The target is a PAAR repeat-containing protein from Burkholderiaceae.

Target sequence: MKEREIIYWVATVGSTTERGGRISKVSRGAEFDGFKAALVGDTVTCDDGTEAIILDGSGFAAMWADKPFALVGSRLSNGDRIATTPQTAFGIPVKEGVTIPGLFEPGYVAPRASDAGSDHV

Starting minibinder sequence: QDSPFDIMKNNIKNLSKRMGKVIDEEEVDKKFEKMKEEFKKELKKAKSKEEKKKIVRKYSRKRFEVFQEYLKLQ

Predicted complex (target, then binder):
């Protein structure tokens, strides 16, 4: 099988958008290369003061505080889309033919725990 | 500065618990520690921005392969 893949890099403060925005503030998240990551479901603020909600991202593949990471390609509630990211430390490799639950799926939530094994949290 | 190795390792453990799946957490720890050390060694040898990019991509794949193995995404 040929291994074609696309790596979707995590979006952060400093990410630019297709409509010309640049994210200046995120609510919270992990930090990569000195830039704080954006999370799905959180509000981000752009340089011009515009606020938007991150609609989709990494799905099941990567999470922080039970929220997927925003990625290059993620959609915003105002119709914009993340175009670039200044960090190069963390990305999600997606191979042709592989399905990742929740990837770029708006409203994706983490799987709920099953009680079948008597595990506690 | 957060480490992708630590994030993915913790994600495997947390998601396994949420799904009620029993995994060998010590094995996960050892795999990620080994990858992290190999990554550091390869980065130290890299002499260009292009070589560093290739190494980052290589280890992004390796981390995700372990993630898929434990969480059965295939």
């Amino acid at each position: 099988m040929k291994e074609r893949e696309i790596i979707y890099w995590v979006a952060t403060v400093g990410s630019t958008t297709e409509r010309g925005g640049r994210i200046s503030k995120v609510s919270r998240g992990a930090e990569f290369d000195g830039f704080k990551a954006a999370l799905v479901g959180d509000t981000v603020t752009c340089d011009d003061g515009t606020e938007a909600i991150i609609l989709d991202g990494s799905g099941f593949a990567a999470m922080w505080a039970d929220k997927p990471f925003a990625l290059v390609g993620s959609r915003l509630s105002n119709g914009d889309r993340i175009a670039t990211t200044p960090q190069t430390a963390f990305g999600i490799p997606v191979k042709e033919g592989v399905t990742i639950p929740g990837l770029f799926e708006p409203g994706y939530v983490a799987p709920r725990a099953s009680d079948a094994g008597s595990d506690h949290v | 500065q957060d480490s992708p190795f630590d994030i993915m390792k913790n994600n495997i453990k947390n998601l396994s618990k949420r799904m009620g799946k029993v995994i060998d957490e010590e094995e996960v720890d050892k795999k990620f520690e080994k990858m992290k050390e190999e990554f550091k060694k390869e980065l130290k040898k890299a002499k260009s921005k292009e070589e560093k990019k290739k190494i980052v991509r290589k280890y992004s794949r390796k981390r995700f392969e372990v993630f898929q193995e434990y969480l059965k995404l295939q």

All structures and changes in binding below are computed predictions, and none has been checked by measurement.

Step 1 makes R18→K and G20→I in the starting binder, the first template. R18 forms a salt bridge with target D66 and hydrogen bonds to the backbone of target P111 and A113; G20 has no stable contact. With both installed, the binder is predicted to prove far inferior. No reliable bound structure emerges, so contacts cannot explain the result.

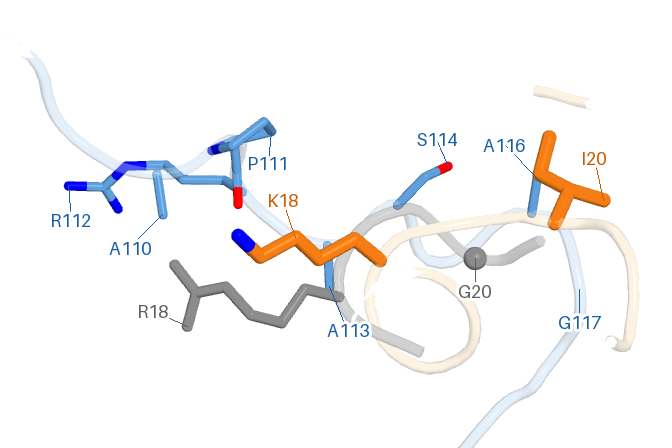
R18→K and G20→I laid onto the template's pose near target P111, R112 and A113, with old side chains gray, new ones orange and target residues blue. Each close-up shows one of several predicted models, with close polar atoms joined by dashes; the text follows the consensus of the predictions, so the two can differ.

Step 2 makes L71→Q and L73→T. Both leucines rest on target F60, and L73 also reaches target P101. The variant shows poorer predicted binding. Neither new residue keeps a stable contact, although binder N11 gains backbone partners at target F60 and A61. Polar side chains probably cover this hydrophobic patch less well.

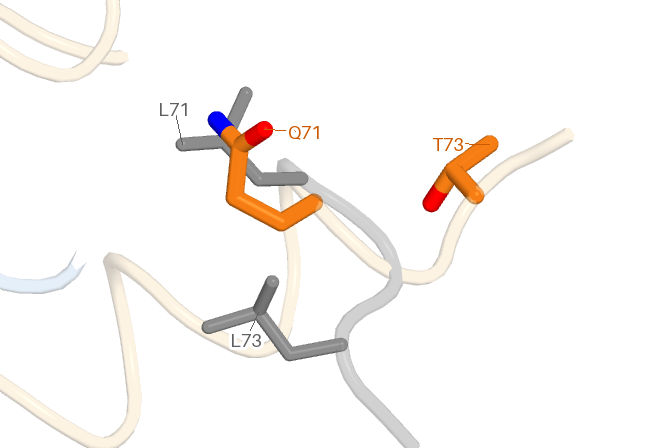
L71→Q and L73→T, with the old binder laid onto the new pose and no target residue near enough to draw.

Step 3 makes D2→I and K17→R. D2 lies against target A30 and W64 and hydrogen bonds to the target E31 backbone; K17 has no lasting contact. The predicted effect is to strengthen binding, and the variant becomes the template. I2 stays on target W64 and pairs its backbone with target D33, while R17 remains free of the target. Binder V56 and R63 gain contacts with target A89. Isoleucine may suit the tryptophan ring, but neither replacement is tested alone.

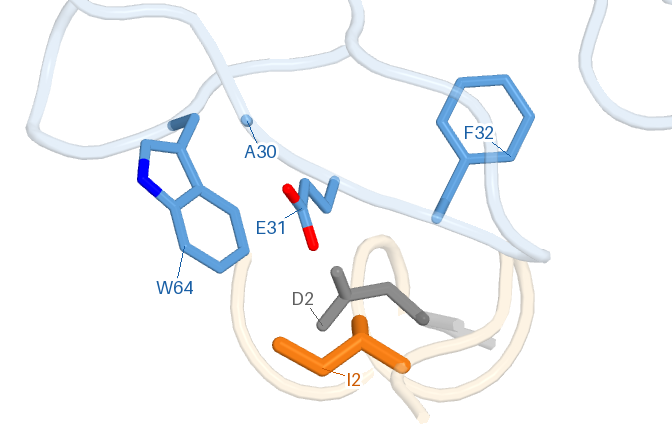
D2→I beside target A30, E31, F32 and W64.

Step 4 makes Q1→S, S3→D and K72→E. Q1 grazes target D33 and G34, S3 grazes target D33, and K72 has no stable contact. With these installed, the binder is expected to prove inferior. The new residues engage the target just as little, so contacts explain little. Added negative charge, particularly near target D33, may be unfavorable.

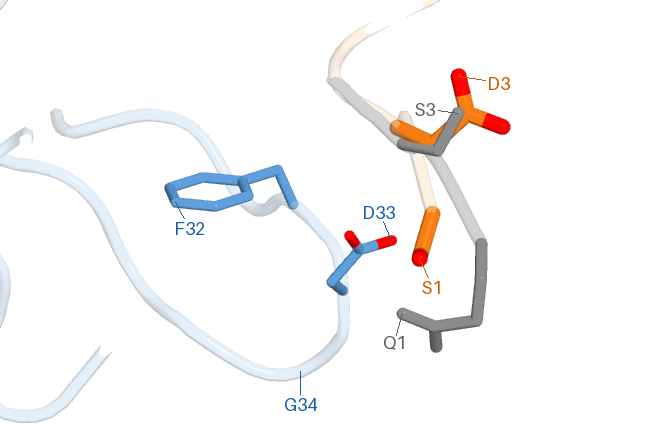
Q1→S and S3→D near target F32, D33 and G34.

Step 5 makes I2→D, L15→Y and R57→E. I2 contacts target D33 and W64, L15 rests on target F60, and R57 on target I7. The variant shows better predicted binding and is the new template. D2 recovers its original contacts, and binder Q1 engages target E31, F32 and D33. Y15 covers target F60 and M63 and hydrogen bonds to the F60 backbone, while E57 spans target I7 and W9. A few contacts lapse elsewhere. Tyrosine plausibly helps by offering both a ring and a hydroxyl, though the gain belongs to the three replacements together.

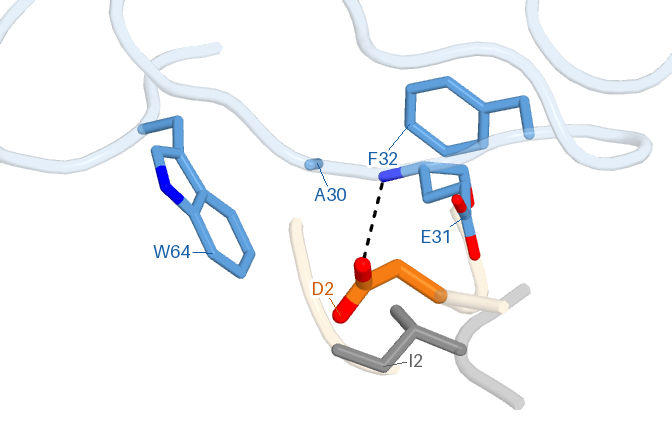
I2→D among target A30, E31, F32 and W64.

Step 6 makes R61→Y, F64→D and F67→Y in helix 3. R61 forms a salt bridge with target E5, F64 sits among target A61, P93 and I100, and F67 meets target F60 and A61. The computed effect is to weaken binding greatly. The binder shifts: Y61 lies on target P93 and K95, D64 keeps only P93, and Y67 trades packing on target F60 for a bond to its backbone. Losing the salt bridge and putting a carboxylate in a hydrophobic site are both likely costs.

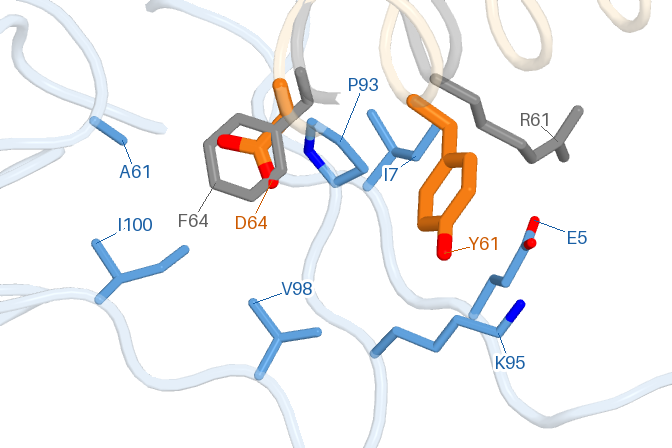
R61→Y and F64→D near target E5, A61, P93, K95 and I100.

Step 7 makes P4→V, R63→F and L71→R. P4 sits against target F32 and F90, R63 skims target A89 through G91, and L71 rests on target F60. With these installed, the binder is predicted to be far inferior. It cannot be placed reliably on the target, so the cause stays unresolved.

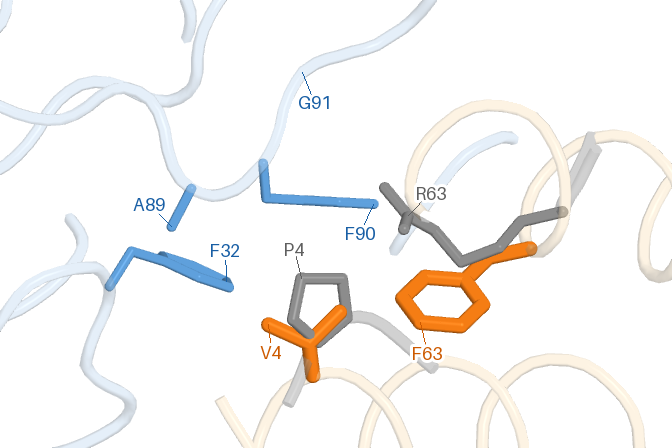
P4→V and R63→F near target F32, A89, F90 and G91.

Step 8 makes D2→N, P4→V and Y15→F. D2 contacts target A30, E31 and W64, P4 target F32 and F90, and Y15 target F60 and M63. The variant shows poorer modelled binding. N2 moves its backbone pairing to target D33, and binder Q1 loses several contacts. V4 keeps both aromatic partners and adds target A89. F15 packs as before but has no hydroxyl for the target F60 backbone. Lost hydrogen bonds at either site could account for the decline.

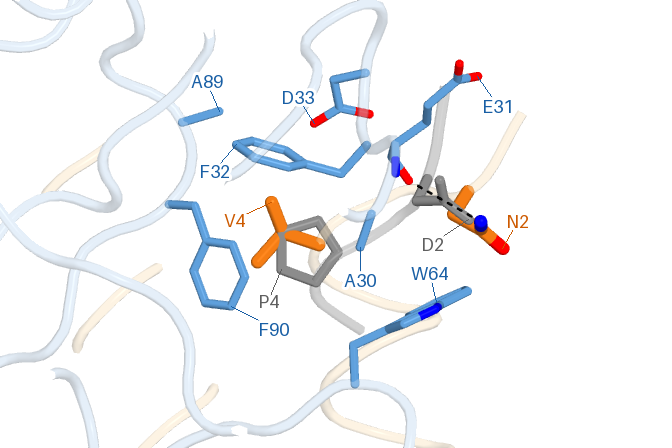
D2→N and P4→V near target E31, F32, D33, W64 and F90.

Step 9 makes I7→V and S60→A. Binder I7 sits in an aromatic cluster of target F32, W64, F69 and F90, and S60 only brushes target G91 and P93. What the pair is predicted to do is strengthen binding, and both enter the template. V7 keeps all four aromatic partners, A60 settles on target P93, and binder P4 gains target A89. Valine may fit the cluster more easily, or alanine may suit the proline ring better than a hydroxyl does.

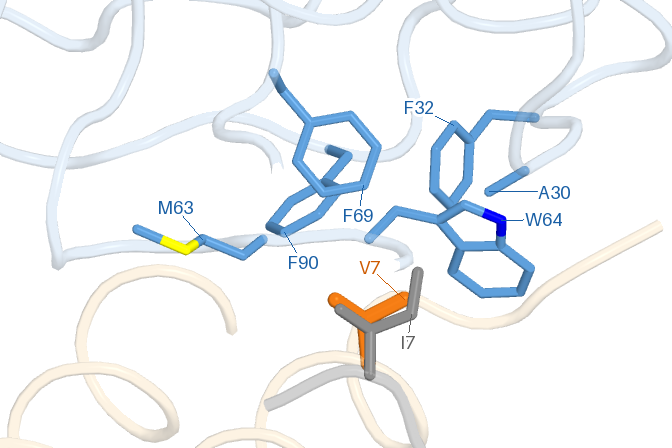
I7→V among target F32, W64, F69 and F90.

Step 10 makes M8→Q and Q68→L. M8 lies on target F90, and Q68 grazes target V98. With both installed, the binder is expected to prove about equivalent, and the template stays. Q8 keeps target F90 and adds a hydrogen bond to the target A61 backbone, while L68 only skims target I100. The new bond may just repay the cost of taking an amide out of water.

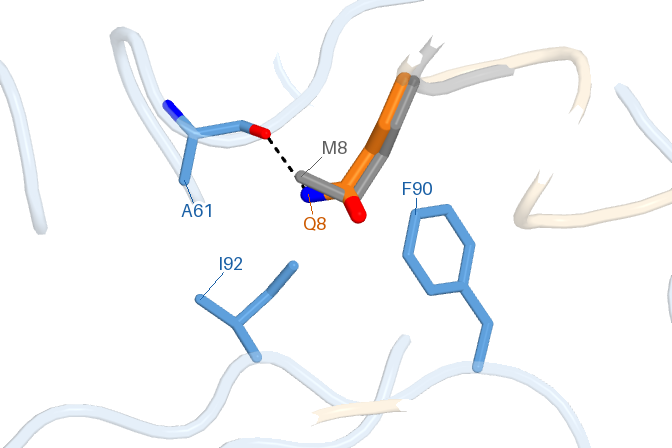
M8→Q beside target A61, F90 and I92.

Step 11 makes M8→Q, N11→T and V66→I. M8 touches target F90, N11 lies on target M63 and hydrogen bonds to its backbone, and V66 has no stable contact. The variant shows much poorer predicted binding. Q8 behaves as in step 10, I66 stays clear, and T11 keeps the backbone bond but leans on target A62. Binder Y15 loses its hydrogen bond to target F60, and binder L73 its contact there. The branched threonine may disturb how this target loop is held.

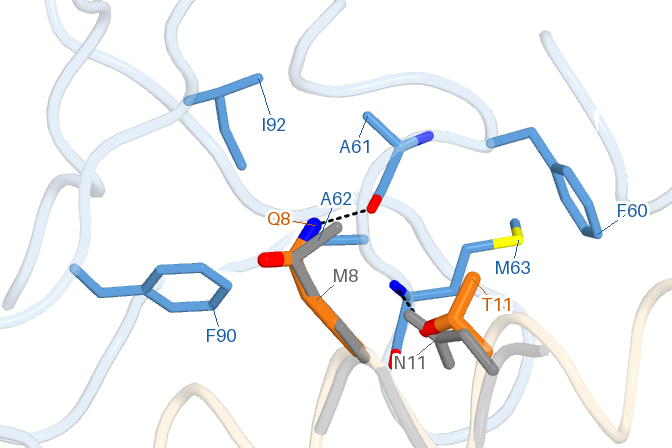
N11→T and M8→Q near target F60, A61, A62, M63 and F90.

Step 12 makes P4→W, F64→Y and L73→F. P4 contacts target F32, A89 and F90, F64 target A61, P93 and I100, and L73 target F60. The predicted effect is to weaken binding sharply. There is no trustworthy complex to inspect. All three side chains grow, so crowding is possible but unproven.

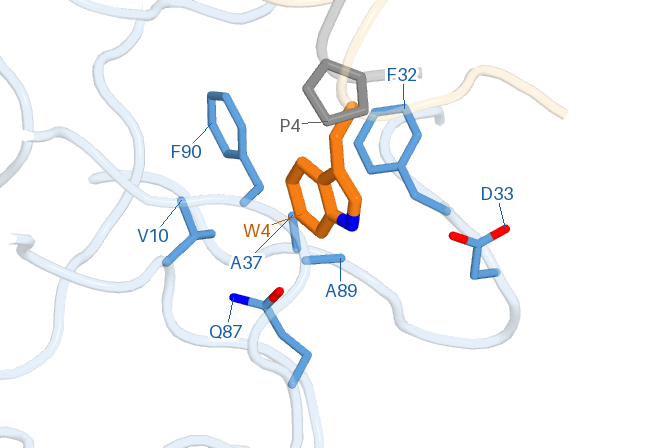
P4→W near target F32, Q87, A89 and F90.

Step 13 makes M19→K and F64→M. M19 brushes target F60 and P111, and F64 bridges target A61, P93 and I100. With these installed, the binder is predicted to prove inferior. K19 only grazes target P111, and M64 no longer reaches target A61. Despite some gains elsewhere, target F60 loses its bond to binder Y15 and its contact with binder L73. A rigid phenyl ring may span the site better than a flexible methionine.

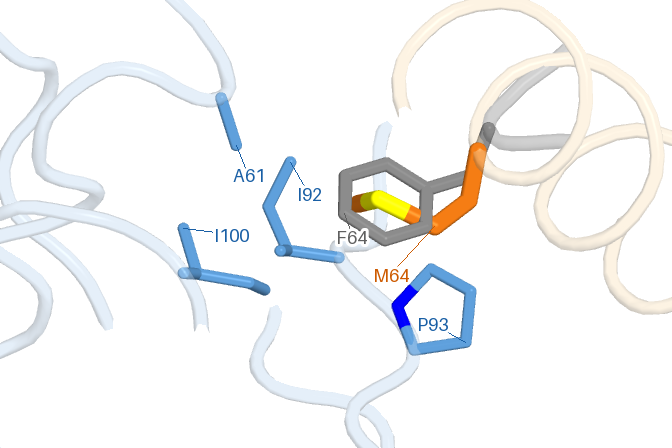
F64→M among target A61, I92, P93 and I100.

Step 14 makes N11→T and Q68→L. N11 holds target M63, and Q68 lightly touches target V98. The variant shows far poorer computed binding. L68 remains marginal, T11 again moves onto target A62, and the same two contacts with target F60 disappear as in step 11. Since M8→Q and Q68→L are tolerated together in step 10, N11→T is the likeliest cause of both declines.

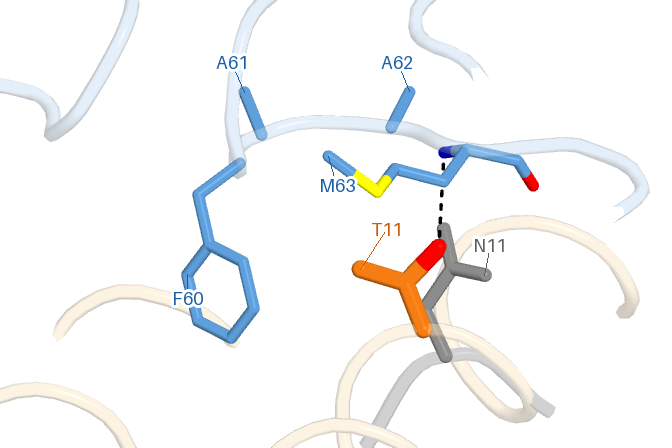
N11→T beside target F60, A61, A62 and M63.

Step 15 makes M8→W, R18→H and V56→S. M8 rests on target F90, R18 pairs with target D66, and V56 lies on target W9. The expected effect is to weaken binding greatly. No dependable placement is found, leaving only conjecture: tryptophan adds bulk, histidine is mostly uncharged, and serine offers little hydrophobic surface.

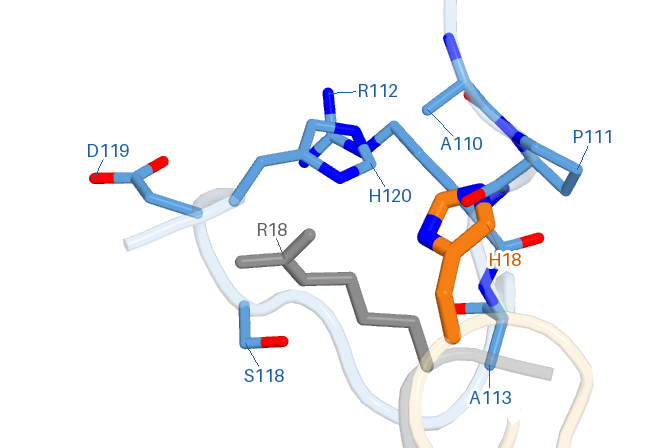
R18→H laid onto the template's pose near target P111, R112 and A113.

Step 16 makes N11→T and F67→V. N11 contacts target M63, and F67 covers target F60 and A61. With both installed, the binder is predicted to prove far inferior. T11 once more lies on target A62, and V67 scarcely reaches target A61. Binder Q1 and Y15 lose their hydrogen bonds to target E31 and F60, respectively. Valine looks too short, though its effect cannot be separated from that of threonine.

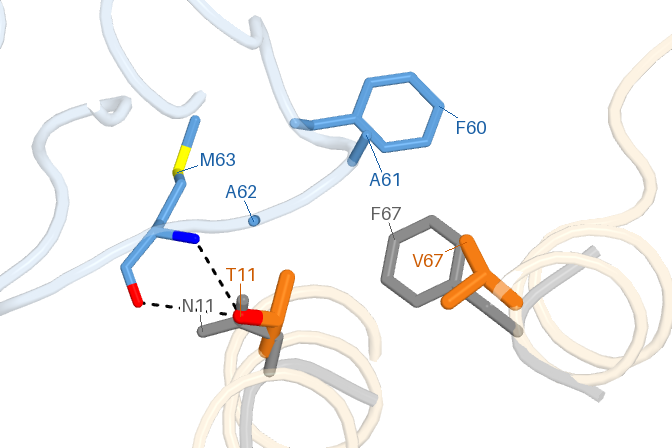
N11→T and F67→V along target F60, A61, A62 and M63.

Step 17 makes S3→G and F67→R. S3 skims target F32, and F67 lies on target F60 and A61. The variant shows much poorer predicted binding. G3 stays peripheral, while R67 hydrogen bonds to the backbone of target F60 and A61 but no longer packs against F60. Binder Y15 and R18 gain contacts, and binder Q1 loses several. Polar bonds may not make up for the missing ring, and glycine may loosen the N-terminus.

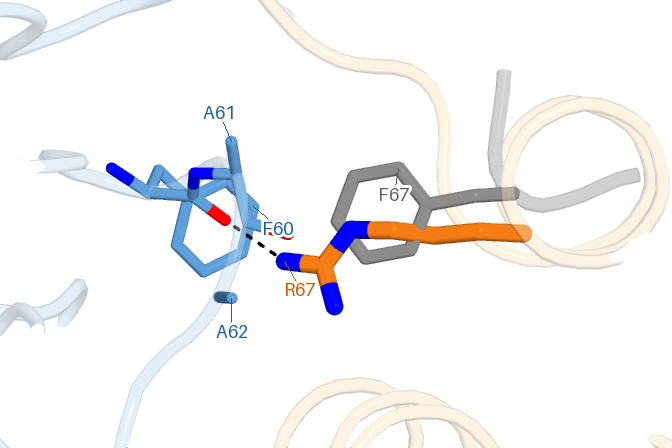
F67→R beside target F60, A61 and A62.

Step 18 makes D2→N, N11→Q and R61→K. D2 contacts target A30, E31 and W64, N11 target M63, and R61 target E5 and P93. What these are predicted to do is weaken binding greatly. N2 and K61 retain the old contacts, including the salt bridge. Q11 moves its hydrogen bond from the backbone of target M63 to that of F60, where binder Y15 loses its own. The longer amide may be displacing the tyrosine from that partner.

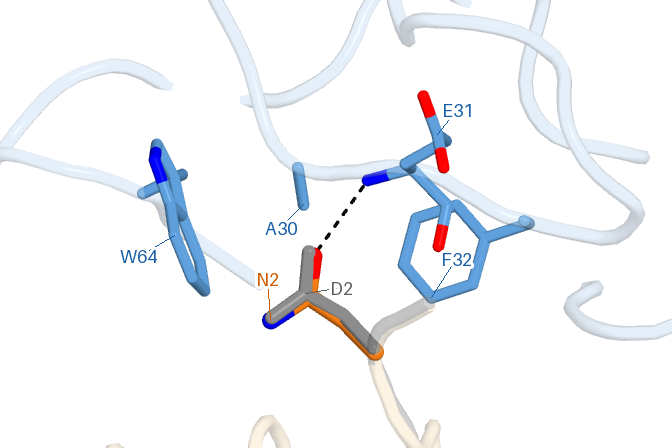
D2→N among target A30, E31, F32 and W64.

The best design is the template from step 9. It carries I7→V, L15→Y, K17→R, R57→E and S60→A, has a confidently modelled interface, and is predicted to bind far better than the start.

Final sequence: QDSPFDVMKNNIKNYSRRMGKVIDEEEVDKKFEKMKEEFKKELKKAKSKEEKKKIVEKYARKRFEVFQEYLKLQ

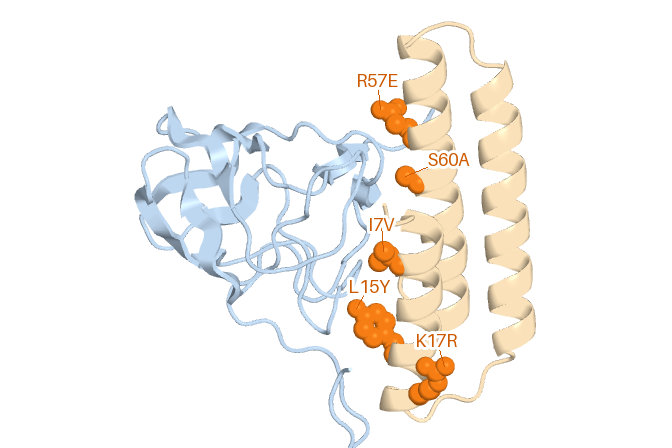
The whole final complex, with the target pale blue, the binder pale orange and side chains that differ from the start as orange spheres.

The predictions favor a binder that holds the target loop from F60 to M63 with both packing and precisely placed hydrogen bonds. On the binder, that means asparagine at 11, tyrosine at 15, phenylalanine at 64 and 67, and leucine at 71 and 73. Loss of the bond between binder Y15 and the target F60 backbone repeatedly accompanies weaker predicted binding.

Against the aromatic cluster of target F32, W64, F69 and F90, they favor compact hydrophobic residues, binder P4 and V7, with Q1 and D2 bonding to the target backbone nearby. Binder A60 suits target P93, binder V56 and E57 cover target W9, and arginines at binder 18 and 61 meet target D66 and E5.

They disfavor threonine or glutamine at binder 11, charged or smaller residues at 64 and 67, polar residues at 71 and 73, and replacing R18. Because every step combines replacements, these preferences are inferences, best supported at position 11, where every variant that gives up asparagine is predicted to bind far worse.